# Editing a nanobody against a bacterial antibiotic biosynthesis monooxygenase

The target was a bacterial antibiotic biosynthesis monooxygenase.

Target sequence: MIIISACIDTEPGTVEAMTDAITTMMKASEAEEGCYSYVFSIEVGNPTNIRIFERWEDEAALKAHFKTPHMAAFQAAMAEHPPKGMDLKVFDVTGEIPMPDVS

Starting nanobody, numbered sequentially along the chain: EVQLQESGGGLVQAGGSLRLSCAASGSISGIYLTGWYRQAPGKQREVVAVITTDGVIYYVDSVKGRFTISRDNAKNTVYLQMNSLKPEDTAVYYCNVGYPYDWVNGEWGKGTLVTVSS

Structure prediction before any mutation:
Amino acid sequence: MIIISACIDTEPGTVEAMTDAITTMMKASEAEEGCYSYVFSIEVGNPTNIRIFERWEDEAALKAHFKTPHMAAFQAAMAEHPPKGMDLKVFDVTGEIPMPDVS
Amino acid sequence: EVQLQESGGGLVQAGGSLRLSCAASGSISGIYLTGWYRQAPGKQREVVAVITTDGVIYYVDSVKGRFTISRDNAKNTVYLQMNSLKPEDTAVYYCNVGYPYDWVNGEWGKGTLVTVSS
Repeated sequence: MIIISACIDTEPGTVEAMTDAITTMMKASEAEEGCYSYVFSIEVGNPTNIRIFERWEDEAALKAHFKTPHMAAFQAAMAEHPPKGMDLKVFDVTGEIPMPDVS
Repeated sequence: EVQLQESGGGLVQAGGSLRLSCAASGSISGIYLTGWYRQAPGKQREVVAVITTDGVIYYVDSVKGRFTISRDNAKNTVYLQMNSLKPEDTAVYYCNVGYPYDWVNGEWGKGTLVTVSS
């Protein structure tokens, strides 16, 4: 199972300008086979920072995601509104565990 | 790192055609996304067309049916065939390469001017 955790530092006004592109991207990505979660969020207290969380069944599902028309369209939209910076981490996880007993 | 050089711009009458070329200094076969953007006077740079390594293509609505993007990995070149040109297509056209989820470190050419006269 693949998890992507990312953040993007945007210029003021970029979030507003890109809301439709982001919304379209999230809805199309959630419909892909093997996509369990695809969410863009605004960081509380830091409204120009976009937090991205994705969960994919496996590497094959993620590779298929990069071949979709909506991924190409979103990449083009980002080039029109390039961010100031970004950080992205990709994790290969074995699975979900229950909350550890803390008593 | 890849250097990009556009060519094929110029002056053309409305209804005419031009073919833009973007020659890369190195291999583009591993580059996820290549494309063309344009900047008209007083406007922001906008996407025209992009093509992935797997041949997935996106066009902005204003050029659909008139422009065709293609990619020749053997020649390390990206093309834009522009037909039925209109005065509103007048802009500097830029070649770009990008990687998935790396929106900071894409590379741009210097641009080629296309002027469409009425």

All structures and binding effects described here came from computation, not from measurement.

## The CDR3 loop and the CDR2 edge

The first variant, Tyr101Ser, made predicted binding far weaker than that of the starting design, which served as the baseline. In the binder's CDR3 loop, Tyr101 had rested against the target's Ile4, Glu54, Phe66, Met71 and Leu88 and formed hydrogen bonds to its Tyr38, Glu54 and His65. The variant could not be placed reliably on the target. Serine kept a hydroxyl group, but was probably too short to fill the space or reach those polar partners.

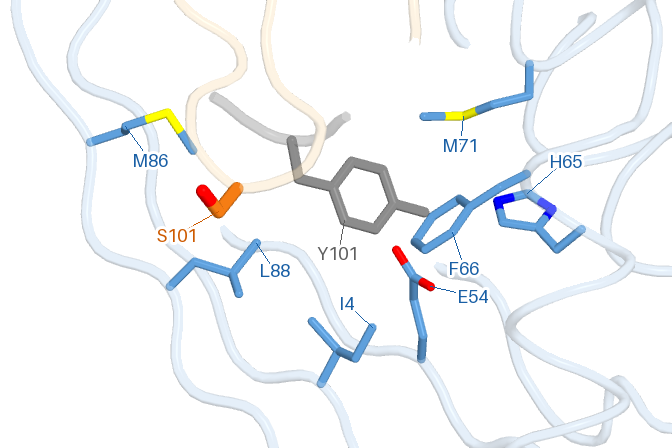
Tyr101Ser laid onto the baseline's pose, with the old side chain in gray, the new one in orange and target residues, including Glu54, His65 and Phe66, in blue. Here and below, any dashes link polar atoms that lie close in one sampled model; the discussion ignores those that don't recur across predictions.

Asp54Glu/Val56Ile/Val104Glu also gave much weaker predicted binding. In the baseline, Asp54 and Val56 of CDR2 touched the target's Lys67 and Pro69, respectively, while Val104 of CDR3 lay against the target's Pro83, Gly85 and Met86. No dependable pose emerged for the variant. Putting a charge on that largely nonpolar patch was the most drastic change chemically, but its effect could not be separated from those of the CDR2 edits.

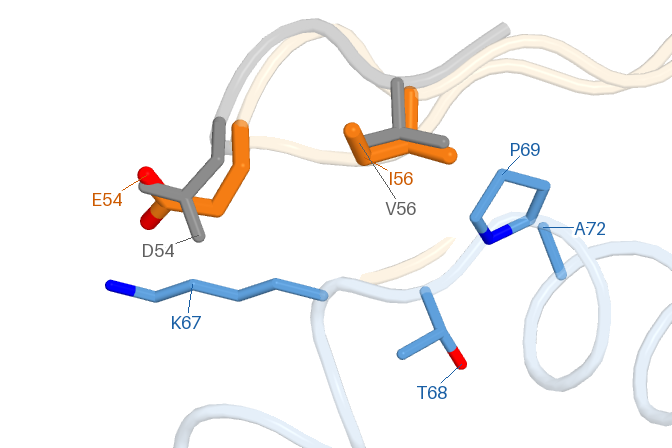
Asp54Glu and Val56Ile beside the target's Lys67, Thr68, Pro69 and Ala72.

With Tyr101Phe, predicted binding was again far weaker, and the binder's placement was uncertain. Phenylalanine preserved the ring and removed only the hydroxyl. This suggested that the ring alone was not enough, and that tyrosine's hydrogen bonds to the target's Tyr38, Glu54 and His65 supplied much of its value.

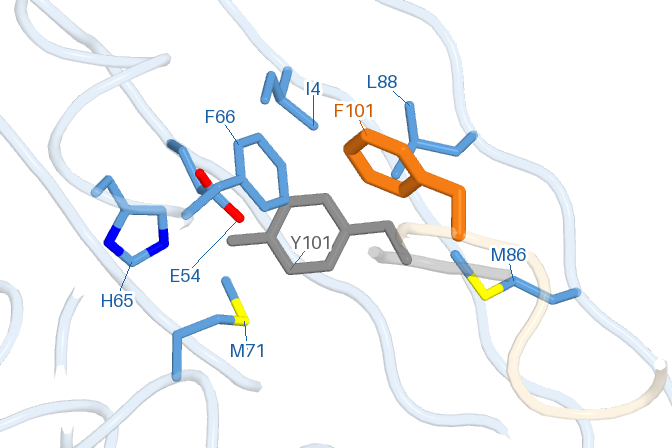
Tyr101Phe among the target's Ile4, Glu54, His65, Phe66, Met71 and Leu88.

Asp54Gly/Asp102Ser/Val104Thr weakened predicted binding greatly, leaving the starting design as the baseline. Glycine removed the side chain that had met the target's Lys67, serine replaced an aspartate that only grazed the target's Met86, and threonine put a hydroxyl in place of one of valine's methyl groups. A looser CDR2 loop or added polarity at position 104 could have been costly, but there was no trustworthy pose to distinguish these possibilities.

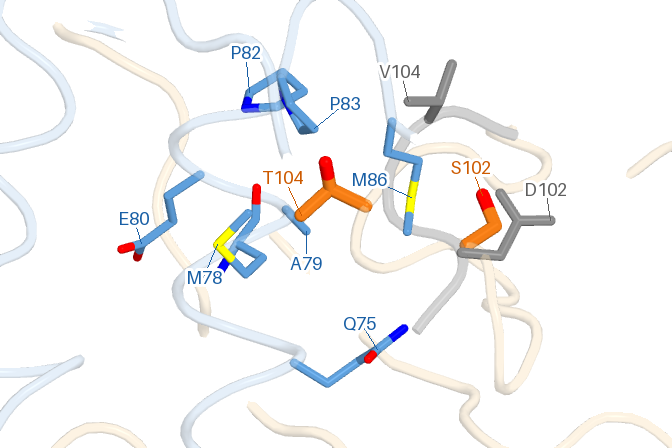
Asp102Ser and Val104Thr laid onto the baseline's pose, near the target's Gln75, Met78, Pro83 and Met86.

## CDR2 against the target helix

Tyr58His left predicted binding essentially unchanged and was not kept. Like tyrosine, the smaller histidine ring leaned on Ala73 in the target helix, and elsewhere the binder's Tyr32 gained a contact with the target's Met71. Either ring seemed adequate to cover the alanine's methyl group.

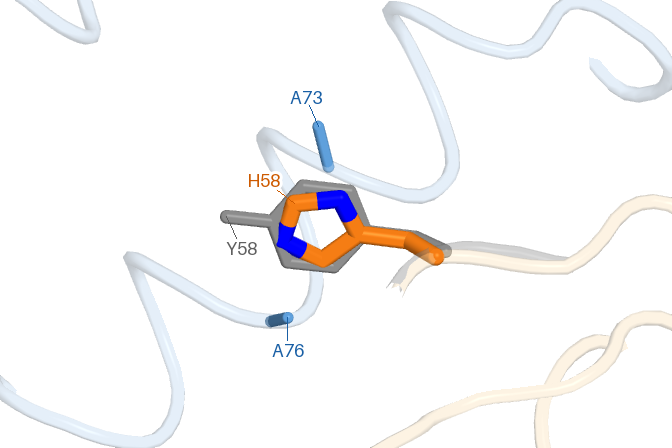
Tyr58His next to the target's Ala73 and Ala76.

Predicted binding was weaker with Tyr58Trp, so tyrosine stayed. Tryptophan met the same target residue, Ala73, and its larger ring found no additional partner. The contacts did not explain the loss, although they suggested that extra bulk had little to gain here.

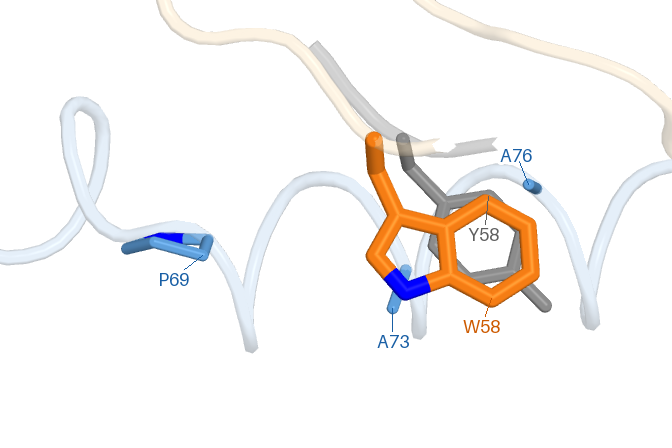
Tyr58Trp with the target's Pro69, Ala73 and Ala76.

## The aromatic residues of CDR3

Trp103Phe made predicted binding stronger, and this variant became the baseline. Tryptophan had sat in a mostly hydrophobic pocket formed by the target's Ile8, Ile52, Phe74, Gln75, Met78, Pro83 and Met86. Phenylalanine gave up the Ile52 contact and a hydrogen bond to Gln75 but retained the rest of the packing, while the binder's Tyr101 gained a backbone hydrogen bond with that same glutamine. The smaller ring may have let the loop settle more comfortably, which would explain how a side chain could touch less and still fit better.

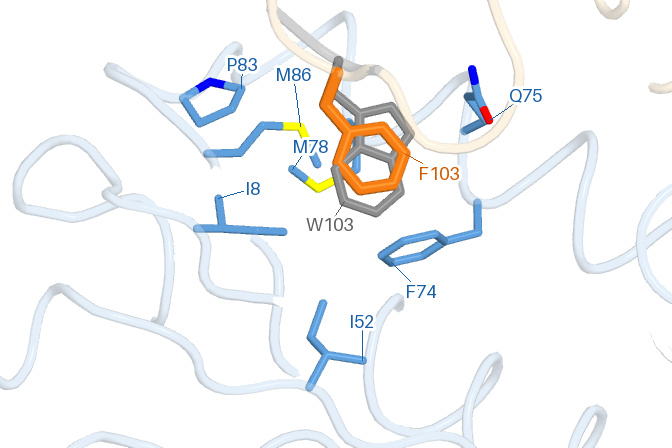
Trp103Phe among the target's Ile8, Ile52, Phe74, Gln75, Met78, Pro83 and Met86.

On this baseline, Tyr101Trp/Phe103Tyr/Val104Phe produced far weaker predicted binding and was discarded. The edits removed the hydroxyl at binder position 101, added one at position 103, which had faced the hydrophobic pocket, and enlarged every side chain involved. Crowding was a plausible cause, but the complex was too uncertain to show it or to single out an edit.

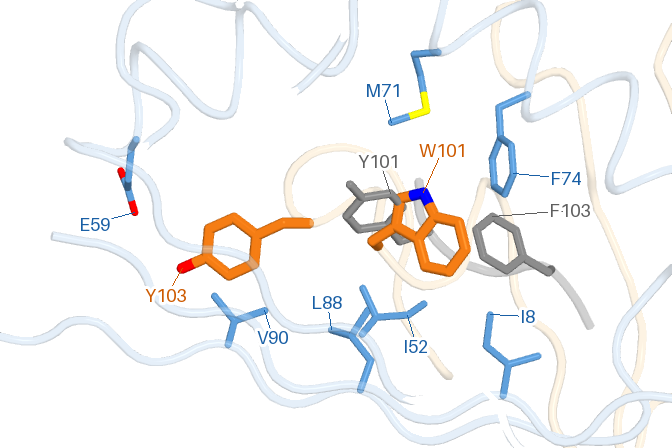
Tyr101Trp and Phe103Tyr with target residues including Ile8, Ile52, Met71, Phe74 and Leu88.

## The loops facing the target's Lys67 and Gln75

Asp54Pro strengthened predicted binding and joined Phe103 in the baseline. Proline touched the target's Lys67, as aspartate had, so that contact did not require a negative charge. The binder's Tyr32 gained a hydrogen bond to the backbone of the target's Ala72, its Thr52 reached the same alanine, and its Val56 reached Lys67. Meanwhile, the binder's Leu33 and Val47 lost touch with the target's Ala72 and Ala76, respectively. Proline restricts the backbone, and it may have held CDR2 in a shape that seated the binder a little differently.

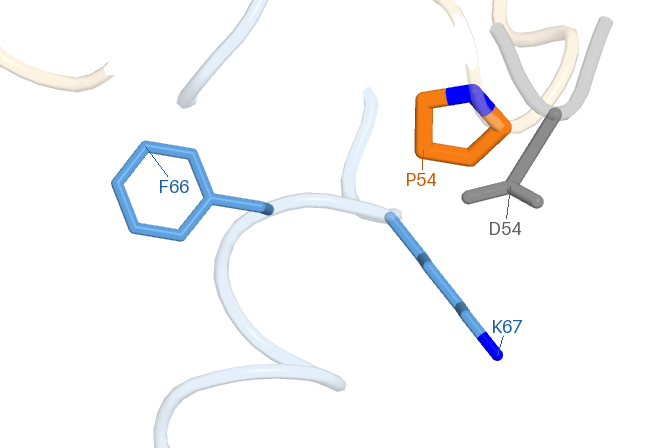
Asp54Pro beside the target's Phe66 and Lys67.

Tyr101Phe/Asp102Asn/Val104Pro made predicted binding much weaker and was not carried forward. No convincing pose was found. The variant repeated the hydroxyl loss at position 101, which had been damaging on its own and might have sufficed here. The effects of neutralizing Asp102 and placing proline at position 104 remained unresolved.

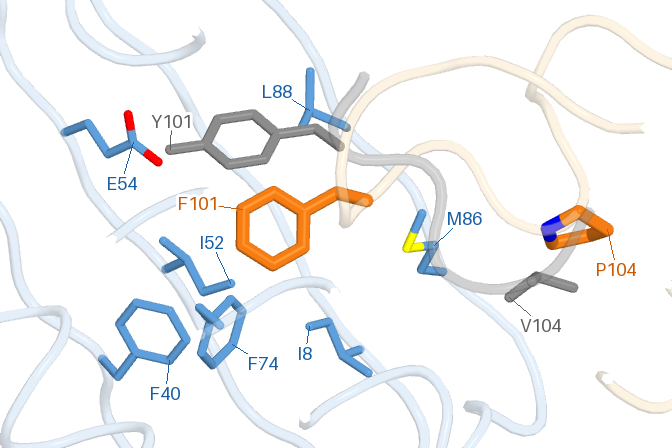
Tyr101Phe and Val104Pro with target residues including Phe40, Ile52, Glu54, Met86 and Leu88.

Predicted binding grew stronger with Ile28Thr/Pro54Asp/Gly98Asn, and all three edits entered the baseline. In CDR3, Gly98 had scarcely reached the target's Gln75, whereas asparagine lay against it and formed a hydrogen bond. Position 28 in CDR1 had no lasting target contact before or after. The restored Asp54 still touched the target's Lys67, and the binder's Leu33 regained the target's Ala72. The binder's Thr52 lost that alanine, and its Val56 lost the target's Lys67 and Thr68.

The new amide pairing with Gln75 was the most direct explanation, but no variant isolated it. Nor did this result show that aspartate was preferable at position 54, since the only comparison made with a single edit had favored proline.

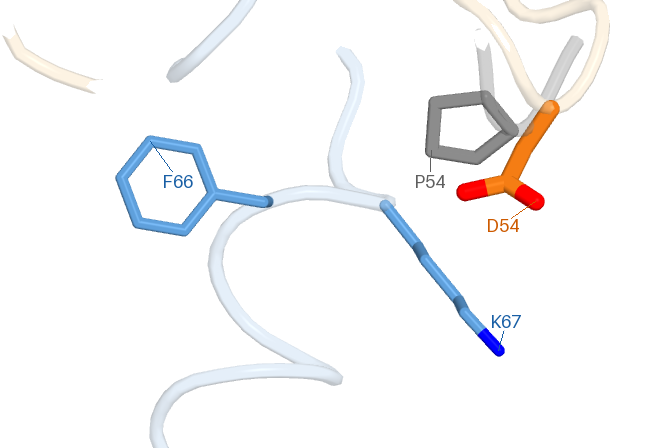
Pro54Asp beside the target's Phe66 and Lys67.

## CDR1 and the patch around the target's Pro83

Tyr32Met/Leu33Ile/Val104Pro led to far weaker predicted binding, so the baseline stood. In CDR1, Tyr32 had lain against the target's Phe66, Met71 and Gln75 and bonded to the backbone of its Ala72; methionine held no stable contact. Ile33 kept the target's Ala72 and Gln75 but lost Ala76, and Pro104 retained only Pro83 of valine's target patch.

The binder's Tyr101 also lost its contact with the target's Ile4 and its hydrogen bond to Tyr38, and the backbone bond between the binder's Tyr99 and the target's Gln75 disappeared. Gains elsewhere, including a salt bridge from the binder's Asp54 to the target's Lys67, did not compensate. The disruption appeared to spread beyond the edited sites and could not be assigned to any one of them.

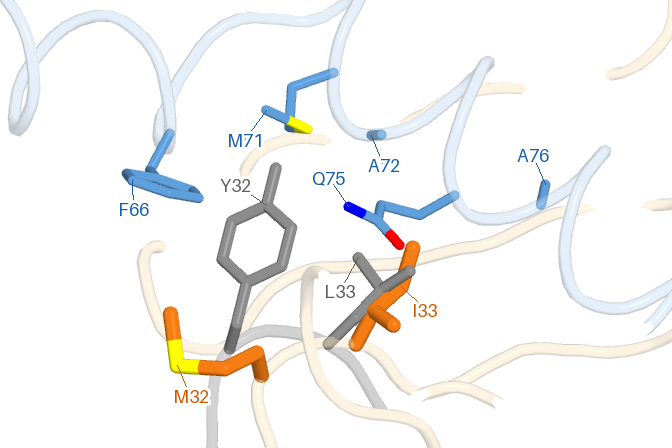
Tyr32Met and Leu33Ile facing the target's Phe66, Met71, Ala72, Gln75 and Ala76.

Val104Phe alone was enough to make predicted binding far weaker, and valine was retained. The ring kept valine's contacts with the target's Pro83, Gly85 and Met86 and added Lys84, while the binder's Asn105 reached the target's Ala79. However, the binder's Asn98 lost both its packing and its hydrogen bond with the target's Gln75, and framework residue Val47 no longer rested against the target's Glu80. The bulky ring probably shifted the binder, gaining local contact at the expense of more useful interactions.

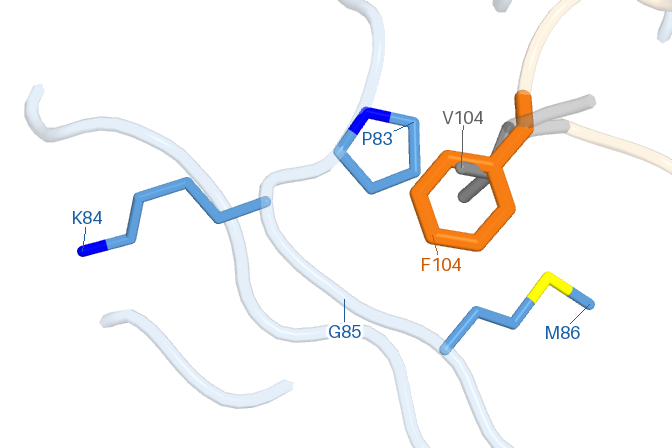
Val104Phe against the target's Pro83, Lys84, Gly85 and Met86.

Leu33Ala gave weaker predicted binding and was dropped. Leucine had spanned Ala72, Gln75 and Ala76 on the target helix, whereas alanine made no persistent contact. Nearby interactions were rearranged: the binder's Val47 gained a contact with the target's Ala76, for example, but its Val50 lost one, and its Tyr37 lost a hydrogen bond to that alanine's backbone. This alanine-rich helix face seemed to need a longer binder side chain to close the gap.

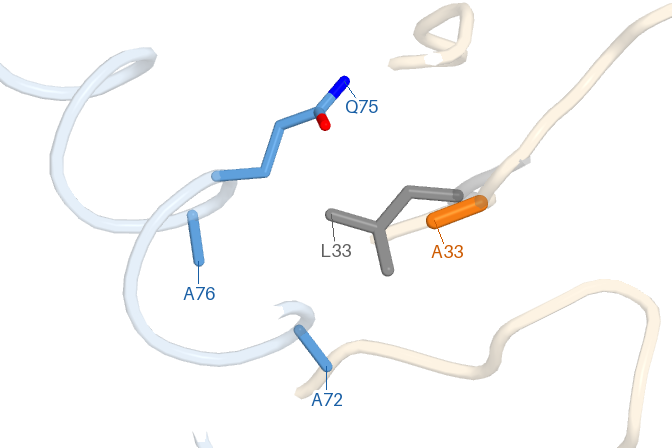
Leu33Ala opposite the target's Ala72, Gln75 and Ala76.

## CDR3 between the target's helix and strands

With Tyr101Trp, predicted binding was weaker, and the baseline kept tyrosine. Tryptophan preserved contacts with the target's Phe66 and Leu88, along with the backbone bond to Gln75, and reached the target's Phe40 and Ile52. It lost packing against the target's Ile4, Glu54 and Met71 and the hydrogen bonds to Tyr38, Glu54 and His65. The binder's Val104 also slipped off the target's Pro83. New hydrophobic packing may have partly offset the missing bonds, making the penalty milder than for serine or phenylalanine, although those were tried on an earlier baseline.

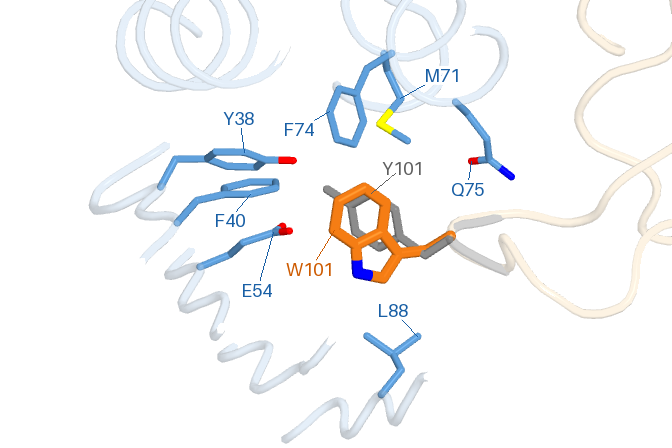
Tyr101Trp among target residues including Tyr38, Phe40, Glu54, Gln75 and Leu88.

Asn98Gly/Asp102Leu/Val104Gly left predicted binding much weaker and was not adopted. Gly98 lost asparagine's hold on the target's Gln75. Leu102 only brushed the target's Pro83 and Met86, and Gly104 exchanged valine's packing for glancing contact with the target's Ala79 and Pro82. In CDR1, Tyr32 lost its bond to the target's Ala72, and Leu33 came away from Ala72 and Ala76, although the binder's Val50 and Val47 picked up those alanines. The glycines probably both removed useful contacts and loosened CDR3, but the share of each edit was unknown.

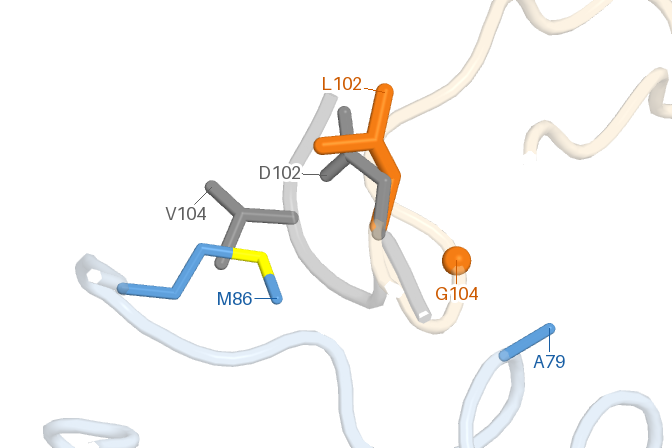
Asp102Leu and Val104Gly near the target's Ala79 and Met86, with the baseline binder laid onto the variant's pose.

## The whole interface

The best design carried Ile28Thr/Gly98Asn/Trp103Phe, with position 54 back at its original aspartate. Its predicted binding was far stronger than that of the starting nanobody, and its interface was modelled with confidence.

Final sequence: EVQLQESGGGLVQAGGSLRLSCAASGSTSGIYLTGWYRQAPGKQREVVAVITTDGVIYYVDSVKGRFTISRDNAKNTVYLQMNSLKPEDTAVYYCNVNYPYDFVNGEWGKGTLVTVSS

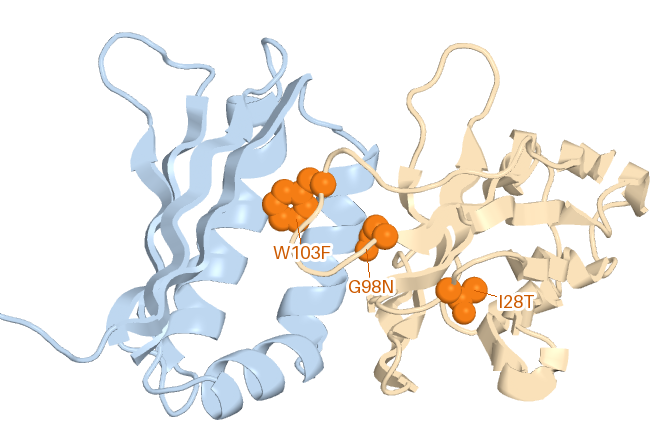
The whole final complex, with the target in pale blue, the binder in pale orange and the side chains from Ile28Thr/Gly98Asn/Trp103Phe as orange spheres.

The predictions favored a binder whose CDR3 matched the target closely in both size and polarity. Position 101 did best with tyrosine, whose ring packed against the target while its hydroxyl could reach the target's Tyr38, Glu54 and His65. Position 103 favored phenylalanine over tryptophan in the hydrophobic pocket, and position 104 favored compact, nonpolar valine against the target's Pro83, Gly85 and Met86. Asparagine at position 98 offered a partner for the target's Gln75, though its benefit was seen only alongside other edits.

Along the target helix, the favored designs kept the binder's Tyr32 and a full-sized Leu33, supported by framework residues Tyr37, Val47 and Trp108. CDR2 allowed more choice, with proline or aspartate at position 54 and tyrosine or histidine at position 58. The predictions argued against replacing Tyr101, trimming Leu33 to alanine, or adding bulk at positions 58 and 104. Every variant that replaced Val104 had far weaker predicted binding, although only phenylalanine was tried there alone.